The binder, a nanobody, covers a surface of an antibiotic biosynthesis monooxygenase from Propionibacteriaceae where a helical stretch lies beside a strand near the end of the chain. The structures and the changes in binding described here all come from computation, with nothing measured.

Target sequence: MSYQVIAQYRARPDTADQVAELLPRLAAASRTEAGCQAYTVNRDLEDTARFVIVETYRTAEDLATHRETEHFNEIAVGQIIPLLAHREVSAGQLDPV

Starting nanobody: QVQLVESGGGLVQPGGSLRLSCAASGSDASLASAGWYRQAPGKQRELVAHISEGGRINYADSVKGRFTISRDNAKNTVYLQMNSLKPEDTAVYYCNEEPKKVLNPRTGAIIMLMSWGQGTQVTVSS

Modelled complex:
């Protein structure tokens, strides 16, 4: 059983390329967490200011741990979020496959 | 839905102080984390201070020692105490918060929707 997060980020047009450079760094650091099972970053081909991040954690507590990491706070909070016009985050428990 | 309202800005002389407030409201307005950001004219928005659910606090280097972020979970309010203000602190200040829990009643999923509010203007006159 796992816990999935889908984050939809919308950068401003003038910050979209900056966000595109930062997200792979956040993803690589996030994959080093013991509780992170998957972390993928996807850029919308038609609306290039829009990004979709799909994250999978062992448990909801591992998501809470992720949000306390240095890389989340330095990269996501400190650099990516101020460049976004909008973000939506949904999360839920996945049934076993 | 959670609504965020920034307040406490104003005009102040260099060396002065201001306290900003960010109030969250709504039927389930429990906060997981919160941050203050600012945007000066012609500049990109930047982090000022952030407090995580677990109490981790990050400050921008330019404000360390002068600004203090805090929160009152009973009031669902986050504060930014700004001391020793400088002309370089002149900006519109925004809060951005992550609610602890938001449920979509149709699907049962937790959904967090965050957009920027109008902000509160801080002007430090030389």
């Amino acid at each position: 059983m796992s816990y999935q997060v889908i984050a939809q980020y919308r950068a401003r047009p003038d910050t979209a390329d900056q966000v595109a450079e930062l997200l792979p760094r956040l993803a690589a650091a996030s994959r080093t967490e013991a509780g992170c099972q998957a972390y993928t970053v996807n850029r919308d081909l038609e609306d290039t200011a829009r990004f979709v991040i799909v994250e999978t954690y062992r448990t909801a507590e591992d998501l809470a741990t992720h949000r306390e990491t240095e890389h989340f706070n330095e990269i996501a909070v400190g650099q990516i979020i101020p460049l976004l016009a909008h973000r939506e985050v949904s999360a839920g428990q996945l049934d076993p496959v | 839905q959670v609504q965020l309202v920034e307040s406490g800005g104003g005009l102040v002389q260099p060396g002065g102080s201001l306290r900003l407030s960010c109030a969250a409201s709504g039927s389930d307005a429990s906060l997981a984390s919160a941050g203050w950001y600012r945007q000066a004219p012609g500049k990109q928005r930047e982090l000022v201070a952030h407090i995580s659910e677990g109490g981790r606090i990050n400050y921008a280097d330019s404000v360390k020692g002068r600004f203090t972020i805090s929160r009152d979970n009973a009031k669902n309010t986050v504060y930014l105490q700004m001391n020793s203000l400088k002309p370089e602190d002149t900006a519109v200040y925004y809060c951005n918060e992550e609610p602890k829990k938001v449920l979509n009643p149709r699907t049962g999923a937790i959904i967090m929707l965050m957009s920027w509010g109008q902000g509160t203007q801080v002007t430090v006159s030389s």

Numbering is sequential along each chain, with no antibody scheme, and every mutation is in the binder. At the start, the binder's framework rests on the target's Val77, Ile81 and Pro82, CDR2 meets target Glu68 and Asn73, and CDR3 pairs backbone to backbone with the strand from target Arg87 to Ala91.

What does G108N/L113T do in CDR3, where Gly108 has no steady contact and Leu113 packs against the target's Glu88? The variant ranks better than the start, and both mutations are kept. Asn108 grazes target Ala91 and Gly92, Thr113 lightly touches His86 through Glu88, and binder Glu97 and Pro99 gain contacts with target Arg87 and Arg67, respectively. The loop may settle differently, but neither mutation can be credited alone.

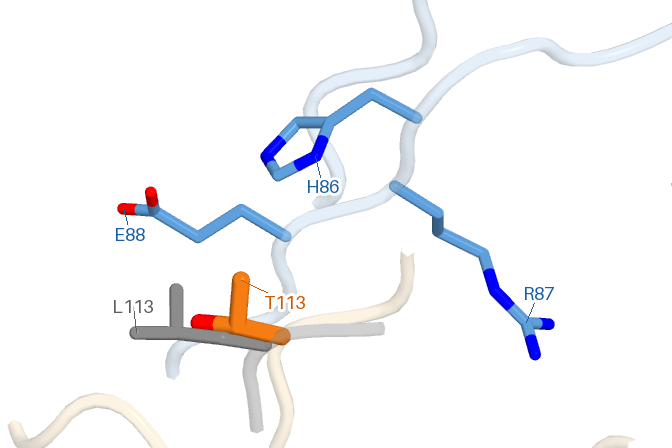
L113T is shown with target His86, Arg87 and Glu88, with the old side chain gray, the new one orange and the target's residues blue. These views use one predicted model apiece and draw its polar contacts as dashes; the description keeps to bonds found in a majority of the models.

How does P105I/M114T fare, given that in CDR3 Pro105 rests on the target's Tyr3 and Met114 binds along its His86 and Arg87? Predicted binding is weaker, and the pair is dropped. Ile105 finds no steady partner, while Thr114 holds Arg87 but loses the backbone hydrogen bond to His86. Losing proline's rigidity or methionine's reach could each be responsible.

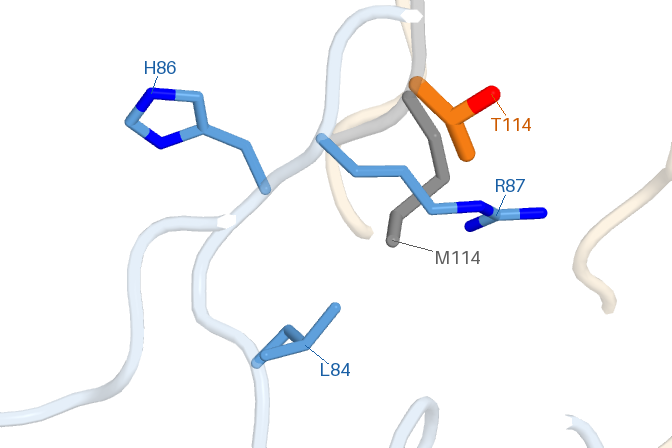
M114T is shown with target Leu84, His86 and Arg87.

What follows from R56D in CDR2, whose arginine lies against the target's Glu70 and Asn73? It underperforms in silico, so Arg56 stays. Asp56 loses those contacts and sits near target Glu68, where the two negative charges probably repel.

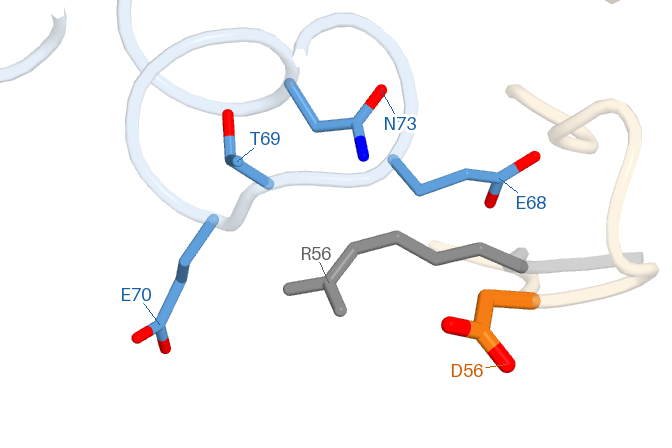
R56D is shown with target Glu68, Thr69, Glu70 and Asn73.

And S52P/E53Y, also in CDR2, where Ser52 hydrogen-bonds to the target's Glu68 and Glu53 only brushes it? This variant ranks worse and is set aside. Neither new residue makes a steady contact, and binder Gly54 loses its own bond to Glu68. Proline lacks serine's hydroxyl and may distort the turn, though the tyrosine could share the blame.

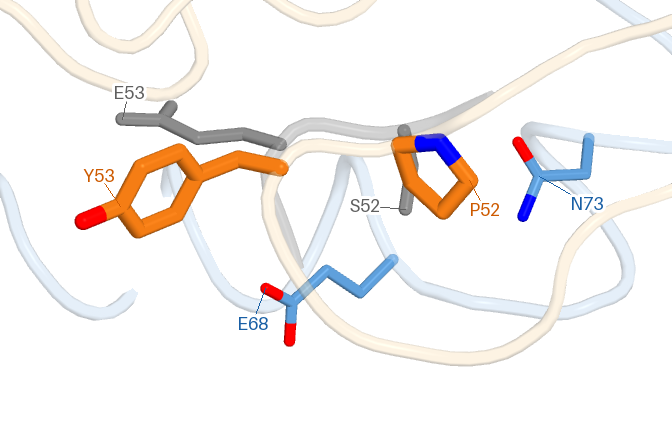
S52P and E53Y are shown with target Glu68 and Asn73.

What about G54D/T113P, with CDR2's Gly54 bonding through its backbone to the target's Glu68 and CDR3's Thr113 skimming target His86 through Glu88? It is predicted to bind far worse, and neither mutation is kept. Asp54 presses a like charge against Glu68 and loses the hydrogen bond, while Pro113 packs on Glu88. Repulsion is a likely cause, but proline may also strain the paired strand.

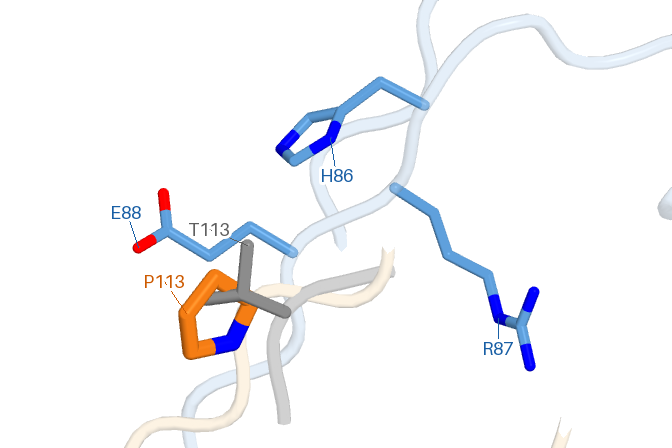
T113P is shown with target His86, Arg87 and Glu88.

Does A32S matter, when Ala32 in CDR1 has no steady contact with the target? It is predicted to strengthen binding and joins the best design so far. Ser32 itself only grazes target Arg67, but binder Glu98 gains a salt bridge to that arginine, and binder Asn58 and Thr107 gain hydrogen bonds to the backbone of target Asn73 and Gln93, respectively. Binder Glu97 and Pro99 give up the contacts they gained earlier, so the benefit seems to come indirectly, through repositioned loops.

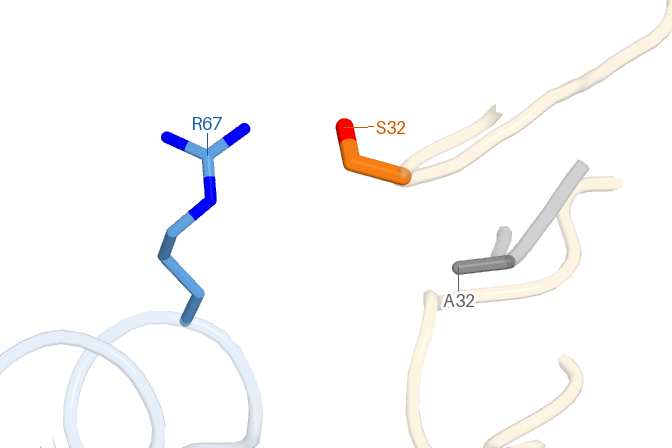
A32S is shown with target Arg67.

What happens with A109L in CDR3, where alanine lightly touches the target's Ala91 and Gly92? The ranking is about the same, and Ala109 stays. Leucine makes the same faint contacts, suggesting that its extra bulk finds nothing to fill.

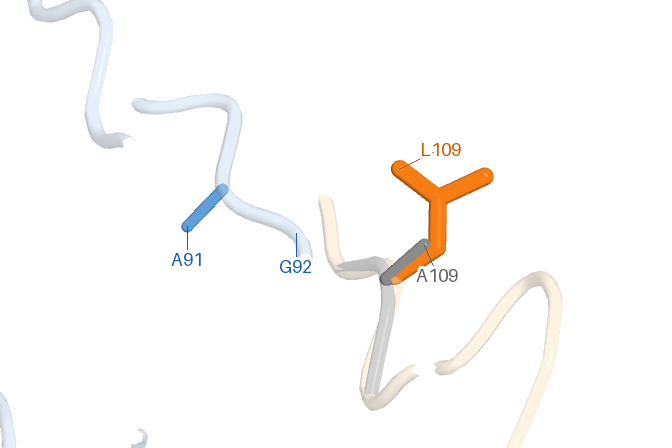
A109L is shown with target Ala91 and Gly92.

How does G54A affect the CDR2 position whose backbone bonds to the target's Glu68? Predicted binding is essentially unchanged, so glycine remains. Ala54 keeps the bond and adds some packing on Glu68. A small neutral side chain apparently fits, which makes charge or greater size a more plausible problem for the earlier aspartate than the loss of glycine.

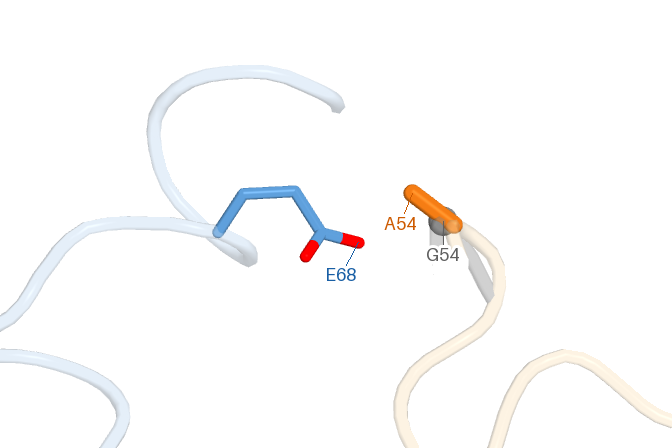
G54A is shown with target Glu68.

What comes of N58L in CDR2, where asparagine hydrogen-bonds to the backbone of the target's Asn73? The mutation is predicted to weaken binding and is discarded. Leu58 packs on target Glu74 but cannot form that bond, and in CDR3 Asn108 loses its hold on target Tyr3. A nonpolar contact with an acidic residue is probably a poor trade for the hydrogen bond.

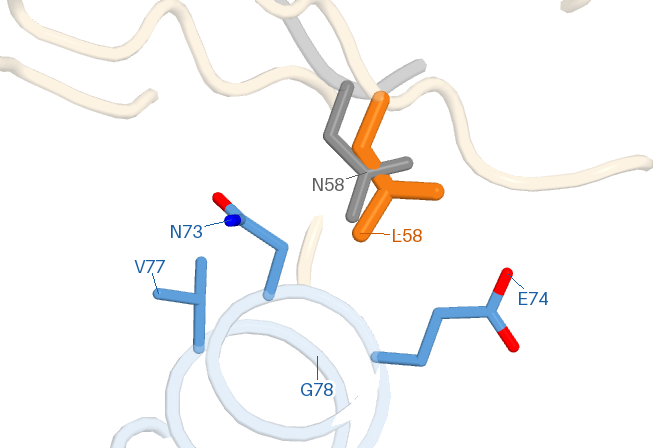
N58L is shown with target Asn73, Glu74, Val77 and Gly78.

How does I111V/M112L compare, given that in CDR3 Ile111 packs on the target's Glu88, while Met112 touches its Arg67 and Val89 and pairs with the latter's backbone? It ranks worse and is not carried forward. Val111 only brushes target Val89 and Ser90, and Leu112 keeps Val89 but loses Arg67. Reduced packing may contribute, although contacts are both gained and lost elsewhere.

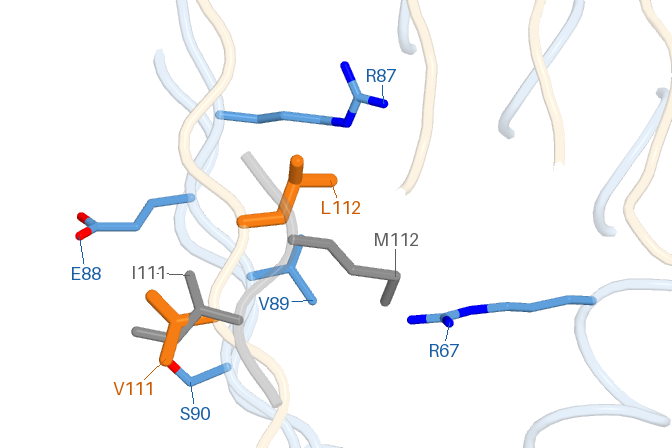
M112L and I111V are shown with target Arg67, Arg87, Glu88, Val89 and Ser90.

Where does S33E/M114T land, with CDR1's Ser33 grazing the target's Arg67 and CDR3's Met114 lying on its His86 and Arg87? It underperforms the best design so far in silico and is dropped. Glu33 gains a salt bridge to Arg87, but Thr114 no longer packs on His86, and binder Asn58 loses its bond to target Asn73. Both variants containing M114T rank worse, which casts suspicion on it without isolating it.

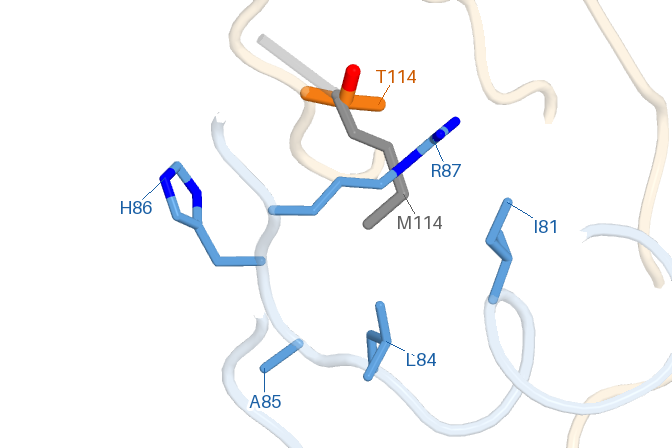
M114T is shown with target Ile81, Leu84, Ala85, His86 and Arg87.

What does I111V do alone, shortening the side chain that rests on the target's Glu88? It ranks about level, and Ile111 stays. Valine packs on Glu88 too, so this trimming by itself seems not to explain the earlier result for I111V/M112L.

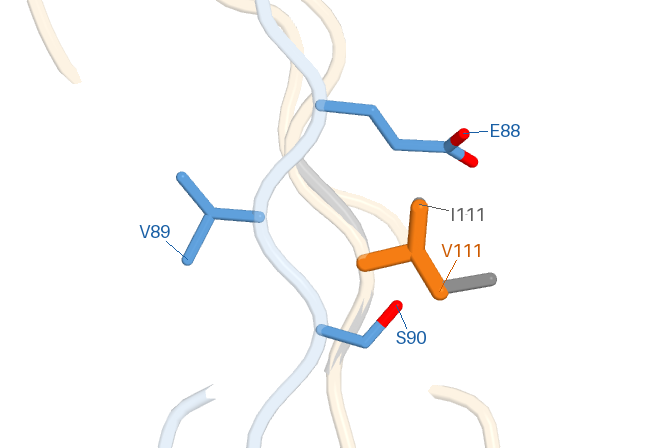
I111V is shown with target Glu88, Val89 and Ser90.

And R56K, replacing the CDR2 arginine that now packs on the target's Asn73? Predicted binding hardly changes, and Arg56 is retained. Lys56 lies against target Glu68 and Asn73 and forms a salt bridge with Glu70. Either long, positive side chain appears to suit this acidic patch, where aspartate does not.

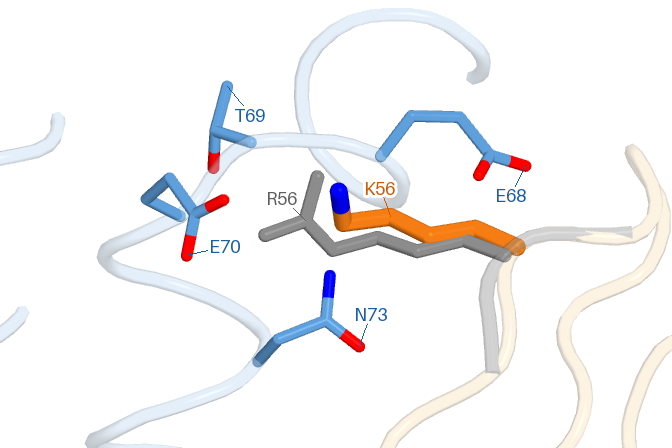
R56K is shown with target Glu68, Thr69, Glu70 and Asn73.

What is the effect of I111D at the CDR3 position that packs on the target's Glu88? The variant is predicted to bind worse and is left behind. Asp111 hydrogen-bonds to target Ser90, but the packing is gone, as are the bonds from binder Asn58, Thr107 and Asn108. Since valine is tolerated, the likely trouble is an acid replacing a nonpolar group beside a glutamate.

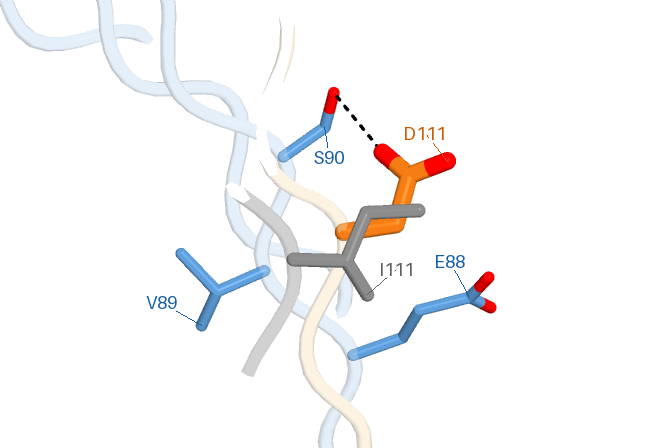
I111D is shown with target Glu88, Val89 and Ser90.

How does P99S/M112L turn out in CDR3, where Pro99 now has no steady contact and Met112 touches the target's Arg67 and Val89? It outperforms the best design so far in silico, and both mutations are kept. Ser99 has no steady partner either, and Leu112 retains only the packing and backbone pairing with Val89, so the contacts do not explain the gain. M112L also appears in a variant that ranks worse, so serine may be easing the loop's shape, but it is not tried alone.

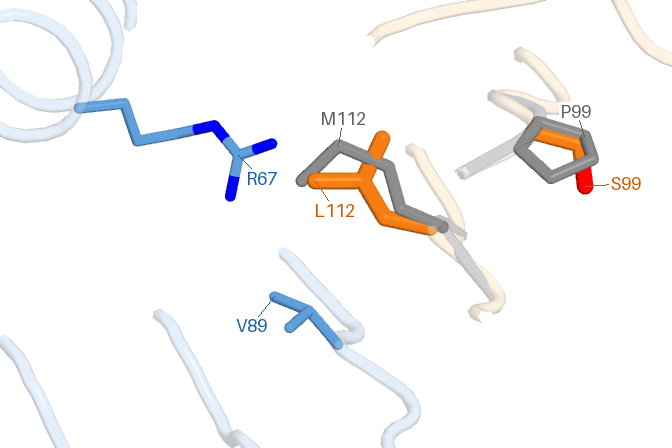
M112L and P99S are shown with target Arg67 and Val89.

What does L112Y change, where leucine packs and pairs with the target's Val89? The ranking barely moves, and Leu112 stays. Tyr112 keeps both interactions and also reaches target Arg67. The backbone pairing, shared by every residue tried here, may matter more than the choice of large side chain.

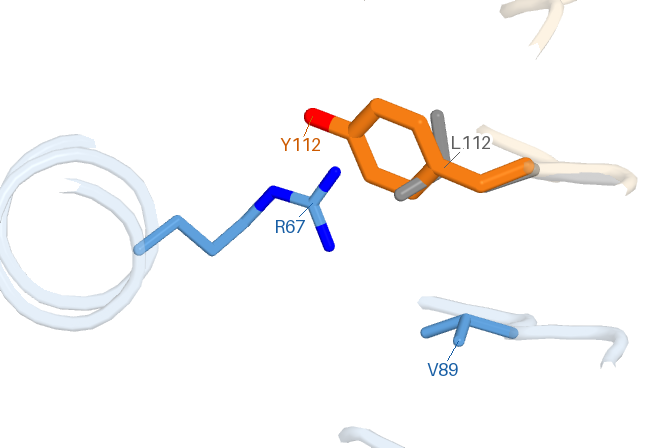
L112Y is shown with target Arg67 and Val89.

What happens with E98Y in CDR3, whose glutamate forms salt bridges with the target's Arg67 and Arg87? Predicted binding is weaker, so Glu98 remains. Tyr98 packs on Arg87 and hydrogen-bonds to it, but a neutral ring probably cannot replace a negative charge between these arginines.

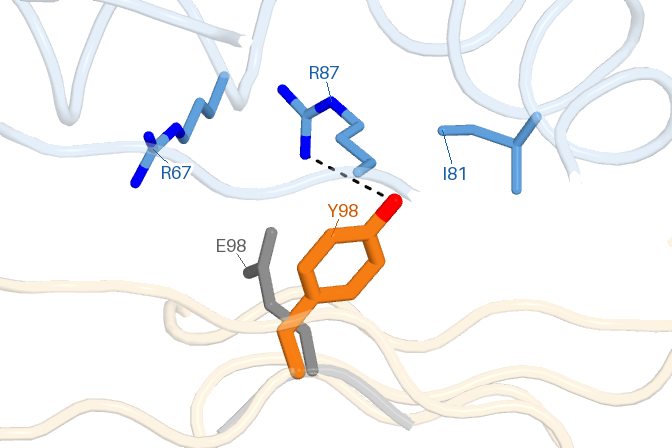
E98Y is shown with target Arg67, Ile81 and Arg87.

The best design overall carries A32S/P99S/G108N/M112L/L113T. It ranks far better than the start, and its interface is predicted with confidence.

Final nanobody: QVQLVESGGGLVQPGGSLRLSCAASGSDASLSSAGWYRQAPGKQRELVAHISEGGRINYADSVKGRFTISRDNAKNTVYLQMNSLKPEDTAVYYCNEESKKVLNPRTNAIILTMSWGQGTQVTVSS

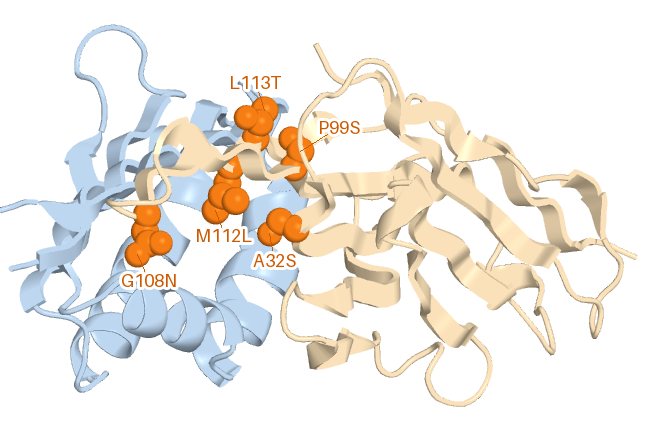
The whole final complex is shown with the target pale blue, the binder pale orange and the side chains that differ from the start as orange spheres.

Against this target, the predictions favor a CDR3 whose backbone pairs with target Arg87, Val89, Ala91 and Gln93. Along that strand, they favor a nonpolar side chain at binder position 111, a large uncharged one at 112 and, less certainly, methionine at 114. Binder position 98 is best acidic, between target Arg67 and Arg87. Framework Tyr37 and Trp116 cover target Ile81 and Pro82 with aromatic rings, though neither is varied.

Around target Glu68, Glu70 and Asn73, the predictions favor hydrogen-bonding side chains at binder positions 52 and 58, a small neutral residue at 54 and a long positive one at 56. Serine at 32 seems to help indirectly, and Ser99, Asn108 and Thr113 are supported only in combinations. The changes to avoid are acids near the target's glutamates, at binder positions 56, 111 and probably 54, and replacements that give up an established hydrogen bond or salt bridge for packing.